# Tuning a minibinder against a Succinimonas STAS domain protein

The target is a STAS domain-containing protein from Succinimonas, and the sequence used here may be one domain of it.

Target sequence: MDITITENDTHTLMAVSGRIDAITSPDLDAKFNEYHENARKKAAKLPVVLDLSQAEYISSAGLRSVLKMAKTCNAEKNRLLICGIQPLVYEVFRISGFVSILTIVNTREDALAML

The starting design is a 65-residue minibinder with two helices: SDLDLDERERELARAIARAMRNAKSWDEVEEQFEEFARFLDRFVERLERREEERDRRRRRERRER

Predicted complex (target, then binder):
């Protein structure tokens, strides 16, 4: 699993590739927490776009990490948008009920258009 | 969807969806999620196996005479 964080004037892009499971989700947690602490120090609360277009698998541990991210963003009155979910991963989001509680859009461009 | 769920699993999936829709806070969402986590892992494992079987079948079909 690889994680890339890119900050700009309008949003923070978190791009995740590979598998998000019990082995790898702690790295996702750590990367988001590092970003969150830095953003809080700067009082910069840019929307977060989580791009899952290269994520091919997610387990319950991965979903838990996404929930923690969503809870953190909500507590800071900051938006979390999720985009690019592959069909197999989307079925996991759907059956877990996440589609009704998260902001999920098809593409990165759709997410950016909402900012 | 192409889900391989038996009747009990379908009922559980519906219960999950209701619980998430009815949650009043993110704390409640997390609590409900943990209740269903083992089911979600078994579902994901089966879905992955089905994708692997499909890939093997497609490879064989491309090689067949």
């Amino acid at each position: 699993m690889d994680i890339t964080i890119t900050e700009n004037d309008t949003h923070t892009l978190m791009a995740v590739s590979g598998r998000i499971d019990a082995i790898t989700s702690p790295d996702l947690d750590a990367k988001f927490n590092e970003y969150h602490e830095n953003a809080r120090k700067k009082a910069a609360k840019l929307p977060v776009v989580l791009d899952l277009s290269q994520a091919e698998y997610i387990s319950s541990a991965g979903l838990r990490s996404v929930l923690k991210m969503a809870k953190t963003c909500n507590a800071e009155k900051n938006r979390l948008l999720i985009c690019g979910i592959q069909p197999l991963v989307y079925e996991v989001f759907r059956i877990s009920g996440f589609v009704s509680i998260l902001t999920i859009v098809n593409t990165r461009e759709d997410a950016l258009a909402m900012l | 969807s192409d889900l391989d769920l038996d009747e009990r699993e379908r009922e559980l999936a519906r219960a999950i969806a209701r619980a998430m829709r009815n949650a009043k806070s993110w704390d409640e969402v997390e609590e409900q999620f943990e209740e269903f986590a083992r089911f979600l892992d078994r579902f994901v494992e089966r879905l992955e196996r089905r994708e692997e079987e499909r890939d093997r079948r497609r490879r064989r079909e491309r090689r067949e005479r």

The site on the target is mostly helical. It offers nonpolar side chains, including L63, L67, L88, V92, I95 and I101, alongside the positively charged R64 and K71. Target loops add R19, Y57 and F98.

All structures and binding changes described here are computational predictions, not observations. Each variant adds binder mutations to the running best, initially the starting design.

## E34→L, A37→T, D41→F and E48→L

Problem. Make a call on E34→L, A37→T, D41→F and E48→L: keep, cut or indifferent?

Solution. Cut; predicted binding worsens greatly. Three acidic binder residues give up their polar chemistry: E34 forms a salt bridge with target R64, D41 hydrogen-bonds to target S60, and E48 pairs with target R19. Nonpolar replacements cannot make these bonds, which may explain the decline, though the variant cannot be placed reliably on the target.

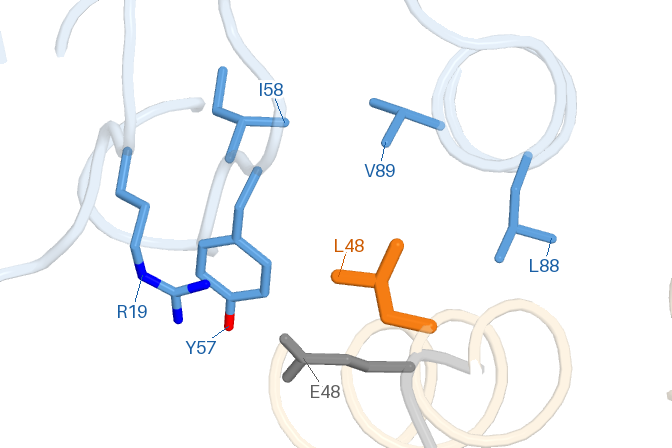
E48→L near target R19, Y57 and L88, with the old side chain gray, the new one orange and target residues blue. Each close-up shows one of several predicted models, with close polar atoms joined by dashes; only those that persist from model to model count as bonds in the text.

## E30→D

Problem. If you try E30→D, what outcome for binding do you anticipate?

Solution. A predicted decline. Aspartate keeps the salt bridge from the binder's second helix to target K71 and also rests against that lysine. Its shorter reach may be less suitable, but the contacts do not explain the loss.

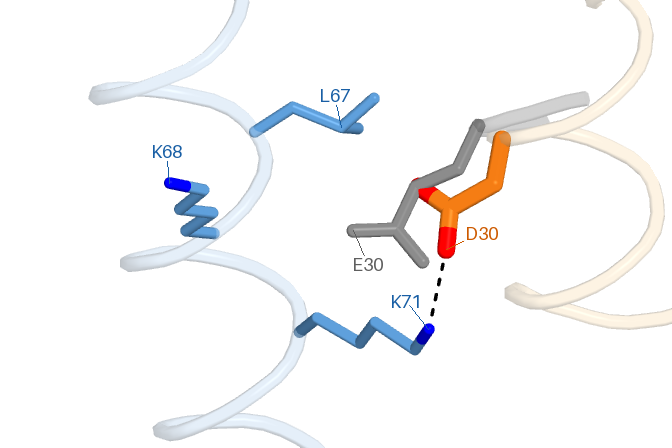
E30→D beside target L67, K68 and K71.

## A13→S

Problem. For the A13→S variant, in which direction does binding move, if any?

Solution. No directional change is predicted, so alanine stays. In the binder's first helix, serine preserves the contact with target I95 and adds a hydrogen bond to its backbone. That bond may only repay the cost of taking a hydroxyl out of water.

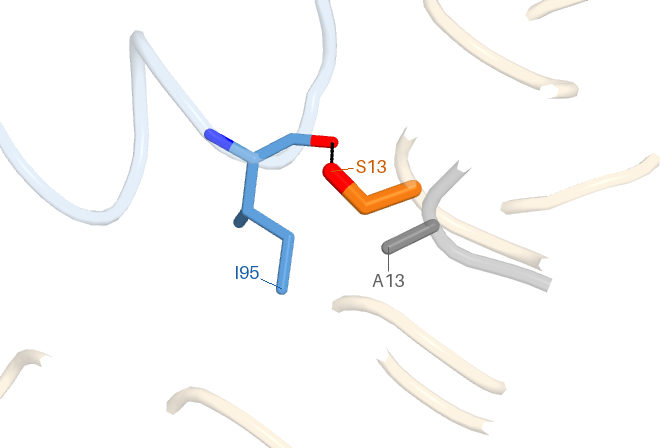
A13→S beside target I95.

## I16→L, F33→I, F39→V and L47→F

Problem. Do I16→L, F33→I, F39→V and L47→F weaken the interaction?

Solution. Yes, the modelled interaction weakens, and the set is dropped. Binder F33 lies against target S60, L63, R64, L67 and F98, of which isoleucine retains only R64 and F98. The smaller binder V39 loses target I95. Binder L16 still meets target S96, while binder F47 adds target E91 to L88. Thinner packing at positions 33 and 39 is a possible cause, but neither is tested alone here.

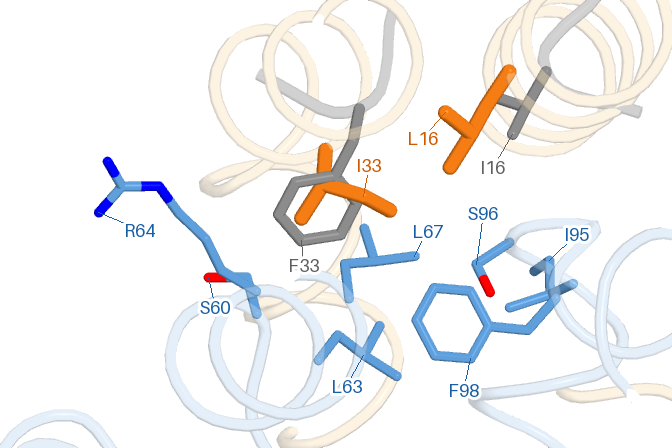
F33→I and I16→L with target residues including R64, S96 and F98.

## D27→I, E30→R, A37→V and E51→L

Problem. Gain, loss or no change from D27→I, E30→R, A37→V and E51→L?

Solution. A large predicted loss, so none is kept. No dependable bound arrangement emerges. Binder D27 and E30 both pair with target K71 in the running best, and replacing them with a nonpolar residue and a like charge plausibly undoes that attraction. The other mutations, near target S60 and L88, may contribute.

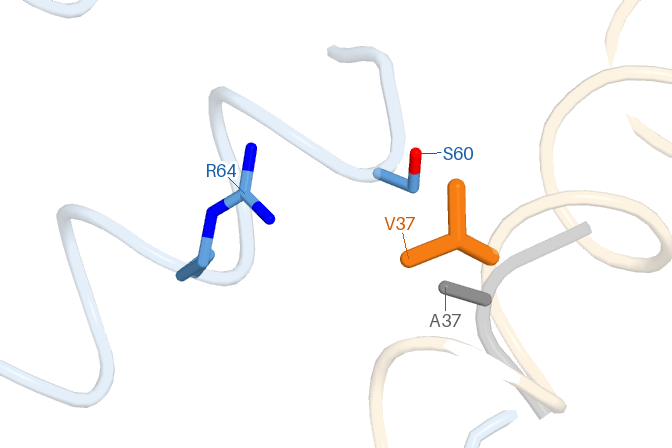
A37→V near target S60 and R64.

## F33→L

Problem. Compared with the running best, does the F33→L version bind better?

Solution. Yes, predicted binding improves, and this becomes the running best. Leucine keeps target L63, R64 and F98 while giving up S60 and L67. Elsewhere, binder E30 reaches target L67 and binder F43 reaches target E91, though binder M20 and W26 leave target I101. A smaller nonpolar side chain may let the helix settle more comfortably, even while itself touching less.

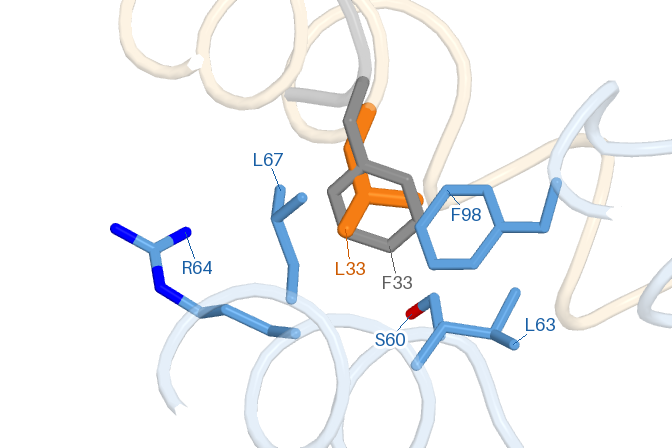
F33→L among target S60, L63, R64, L67 and F98.

## M20→F, W26→Q and E48→T

Problem. What is your call on M20→F, W26→Q and E48→T: keep, cut or indifferent?

Solution. Cut; computed binding is far worse. Binder W26 spreads across target L67, A70, K71, N74 and L102, whereas glutamine reaches only K71. Binder T48 loses the salt bridge to target R19, and binder F20 merely grazes target S96 where methionine lies against G97. Each mutation removes contact, so the blame cannot be divided.

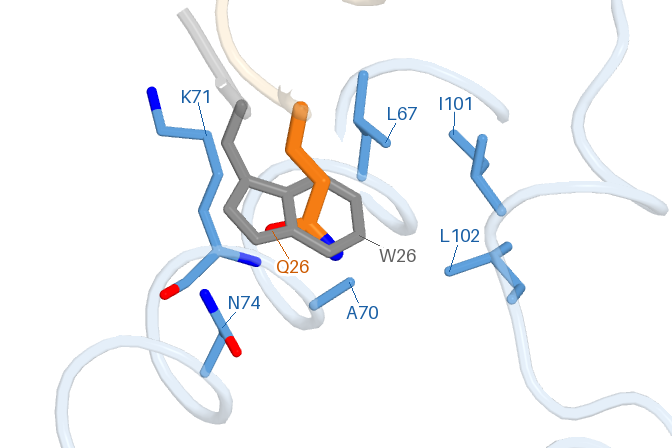
W26→Q with target L67, A70, K71, N74, I101 and L102.

## E30→W

Problem. What would you anticipate for binding on trying E30→W?

Solution. A steep predicted decline, so glutamate stays. Tryptophan leans on target R64, L67 and K68 but forfeits the salt bridge to K71, and binder L40 loses target I95. Extra surface appears to be a poor substitute for negative charge beside this positive patch.

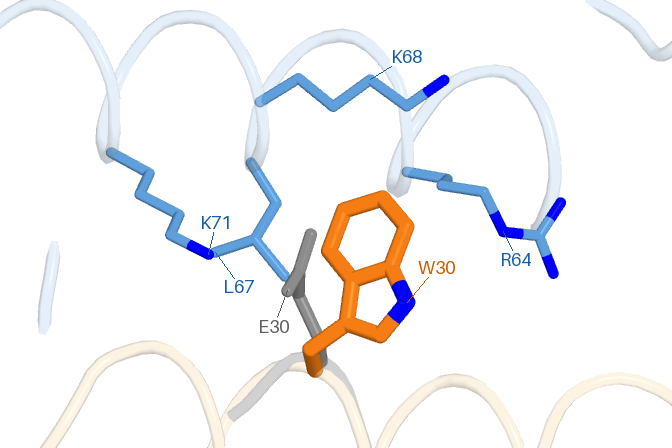
E30→W near target R64, L67, K68 and K71.

## L40→V, V44→Y and E45→D

Problem. Which way, if any, does binding move with L40→V, V44→Y and E45→D?

Solution. Sharply downward in the prediction, and the variant is discarded. In the running best, binder L40 touches target I95 and S96, binder V44 sits against target Y57 and V92, and binder E45 only brushes that tyrosine. Shrinking position 40 could leave a gap and enlarging 44 could crowd its neighbours, but the new complex is too uncertain to confirm either.

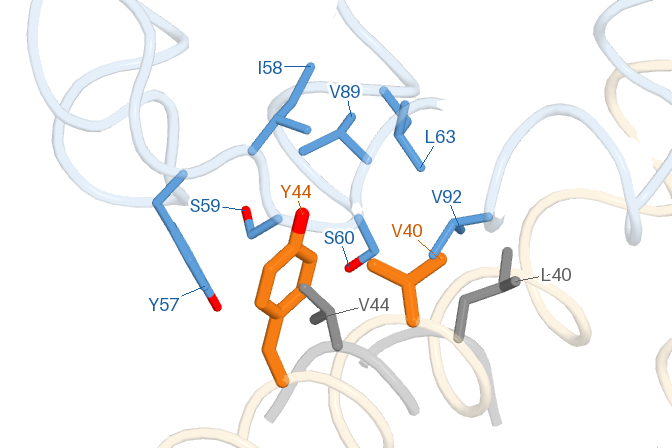
L40→V and V44→Y with target residues including Y57, S60 and V92.

## E30→R

Problem. Does E30→R weaken the interaction between binder and target?

Solution. Yes, it is predicted to weaken it and is not kept. Arginine loses the bridge to target K71 and scarcely reaches L67. Binder E34 also loses its bridge to target R64. Together with the aspartate and tryptophan variants, this suggests that position 30 benefits from both glutamate's charge and its length.

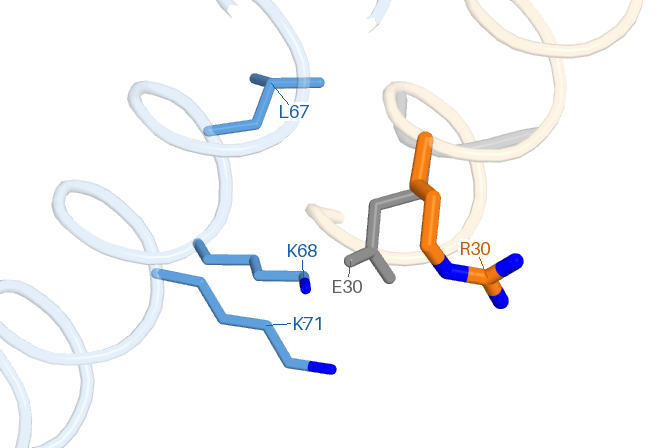
E30→R beside target L67, K68 and K71.

## A13→L, M20→I and L40→F

Problem. Gain, loss or no change from A13→L, M20→I and L40→F?

Solution. A predicted gain, and all three enter the running best. Binder F40 trades target I95 and S96 for S59, S60, V89, V92 and F93, while binder L13 covers the pair left behind. Binder I20 adds target F98, and binder A17 gains a backbone hydrogen bond with target S96. Some contact with target L67 disappears. Fuller nonpolar packing probably helps, although no single mutation can take the credit.

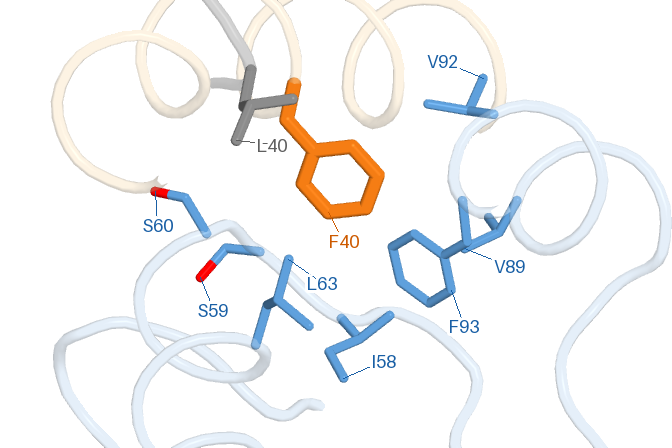
L40→F with target residues including S59, S60, V89, V92 and F93.

## D2→W, I16→Y, W26→Q and F43→W

Problem. Against the running best, is binding improved by D2→W, I16→Y, W26→Q and F43→W?

Solution. No, predicted binding falls a long way, and the set is rejected. Glutamine at binder position 26 makes no lasting contact, losing tryptophan's packing and its hydrogen bond to target N74. The new aromatics add little beyond binder W2 meeting target L88, and the binder shifts. W26→Q is again a suspect, though again it has company.

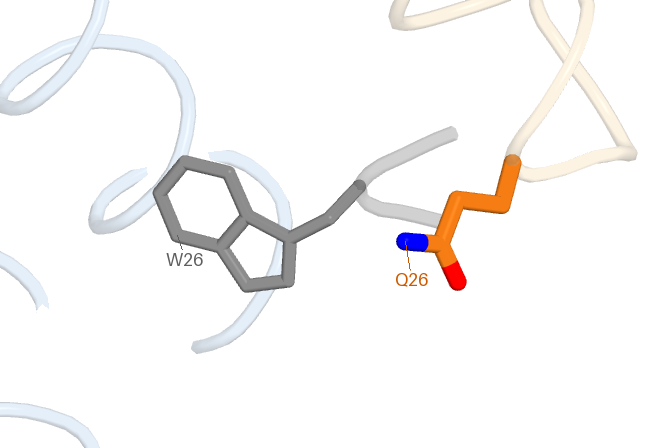
W26→Q with the old binder overlaid on the new pose and no target residue near enough to draw.

## I16→L, V29→A, E31→R and E51→H

Problem. Keep, cut or indifferent: what is the call on I16→L, V29→A, E31→R and E51→H?

Solution. Keep; modelled binding improves, giving a new running best. Binder H51 engages target P87 and L88 where glutamate has no stable partner. Binder L16 settles onto target S96, binder A29 meets target L67 in place of I101, and position 31 stays unengaged. The binder also repositions, bringing its R21 to target S100. The benefit may come from this overall reseating, and the individual contributions are unresolved.

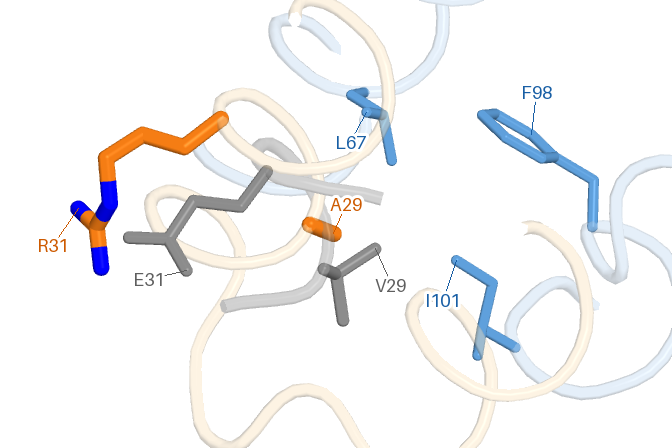
V29→A and E31→R with target L67, F98 and I101.

## L12→I, E34→D and R60→G

Problem. If you try L12→I, E34→D and R60→G, what do you expect of binding?

Solution. Essentially no predicted change, so the running best stands. Binder positions 12 and 60 have no persistent target contact before or after, and binder D34 preserves the salt bridge to target R64. Some packing on target S60 and L88 is lost without evident cost.

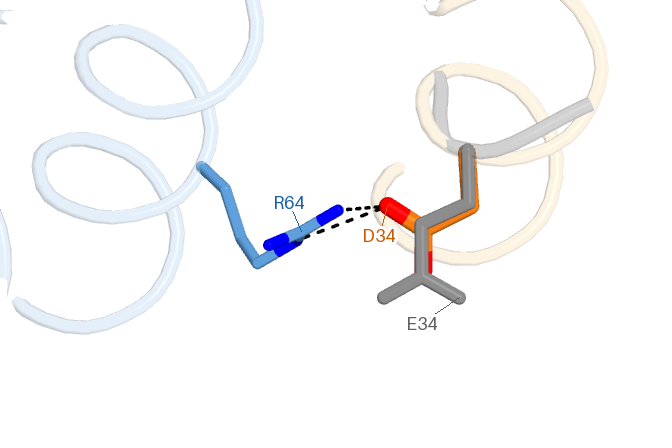
E34→D beside target R64.

## L13→K, L33→W, A37→P and F43→L

Problem. For L13→K, L33→W, A37→P and F43→L, what is the direction of any binding change?

Solution. Downward: predicted binding deteriorates severely, and nothing carries forward. Binder K13 and L43 still touch target I95, but the lysine brings a like charge near target R94. Proline, which cannot donate a backbone hydrogen bond, lands within the binder's second helix. Binder W33 gains contacts, including a hydrogen bond to the backbone of target S60, yet repulsion, helix strain or its own bulk may outweigh them.

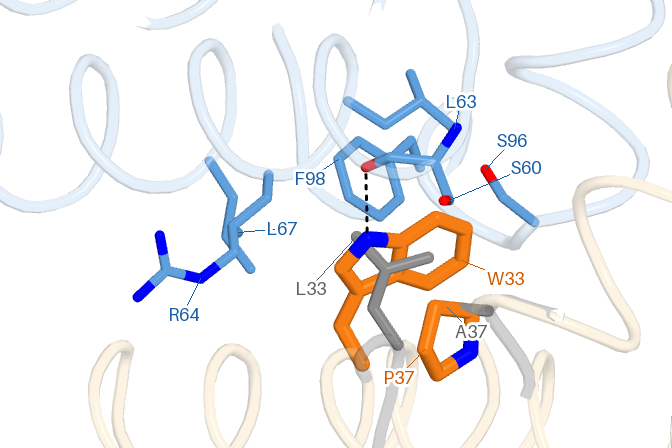
L33→W and A37→P with target residues including S60, L63, R64 and F98.

## E7→R, E34→D and E45→R

Problem. Do E7→R, E34→D and E45→R weaken the interaction?

Solution. No, the computed interaction is essentially unaffected, and the running best is unchanged. Binder D34 again pairs with target R64. The charge reversals are probably tolerated because binder position 7 has no regular partner and 45 only skims target Y57.

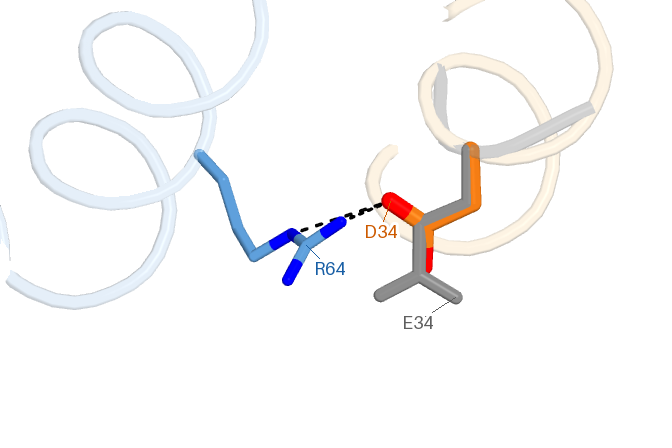
E34→D with target R64.

## What this target wants from a binder

The overall best design carries A13→L, I16→L, M20→I, V29→A, E31→R, F33→L, L40→F and E51→H. Its predicted binding is far better than the starting design's, and its interface is modelled with confidence.

Final sequence: SDLDLDERERELLRALARAIRNAKSWDEAERQLEEFARFFDRFVERLERRHEERDRRRRRERRER

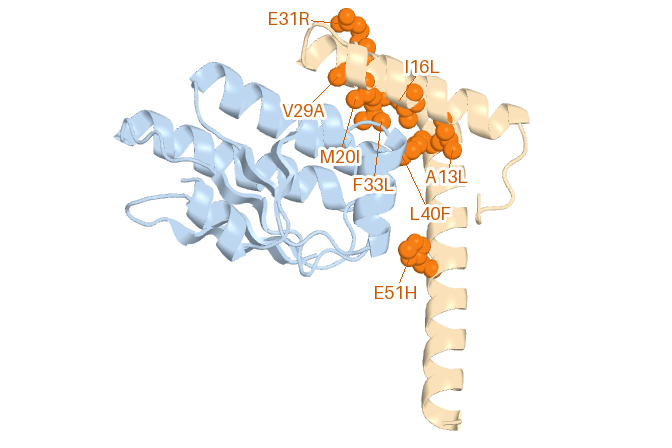
The whole final complex, with the target pale blue, the binder pale orange and side chains that differ from the start as orange spheres.

The predictions favor a well-fitted nonpolar core. Binder L13 and F43 cover target I95, binder I20 meets target F98 and I101, and binder F40 and V44 share target V92. Leucine at binder position 33, against target L63, is the only improvement isolated by a single mutation. The rest arrive in groups, including H51 against target P87 and L88. Toward the other end, the broad ring of binder W26 appears worth preserving over target L67, A70, K71 and N74.

Around that core, the predictions favor acidic binder residues: D27 facing target K71, E30 and E34 facing target R64 in the final complex, D41 hydrogen-bonding to target S60, and E48 facing target R19. Glutamate beats every alternative tried at position 30, whereas 34 tolerates aspartate.

They disfavor variants that strip these acids, replace W26 with glutamine, shrink position 40 while enlarging 44, or combine a lysine near target R94 with a bulky residue 33 and a mid-helix proline. Added contacts alone do not guarantee better predicted binding, so charge and fit deserve attention first.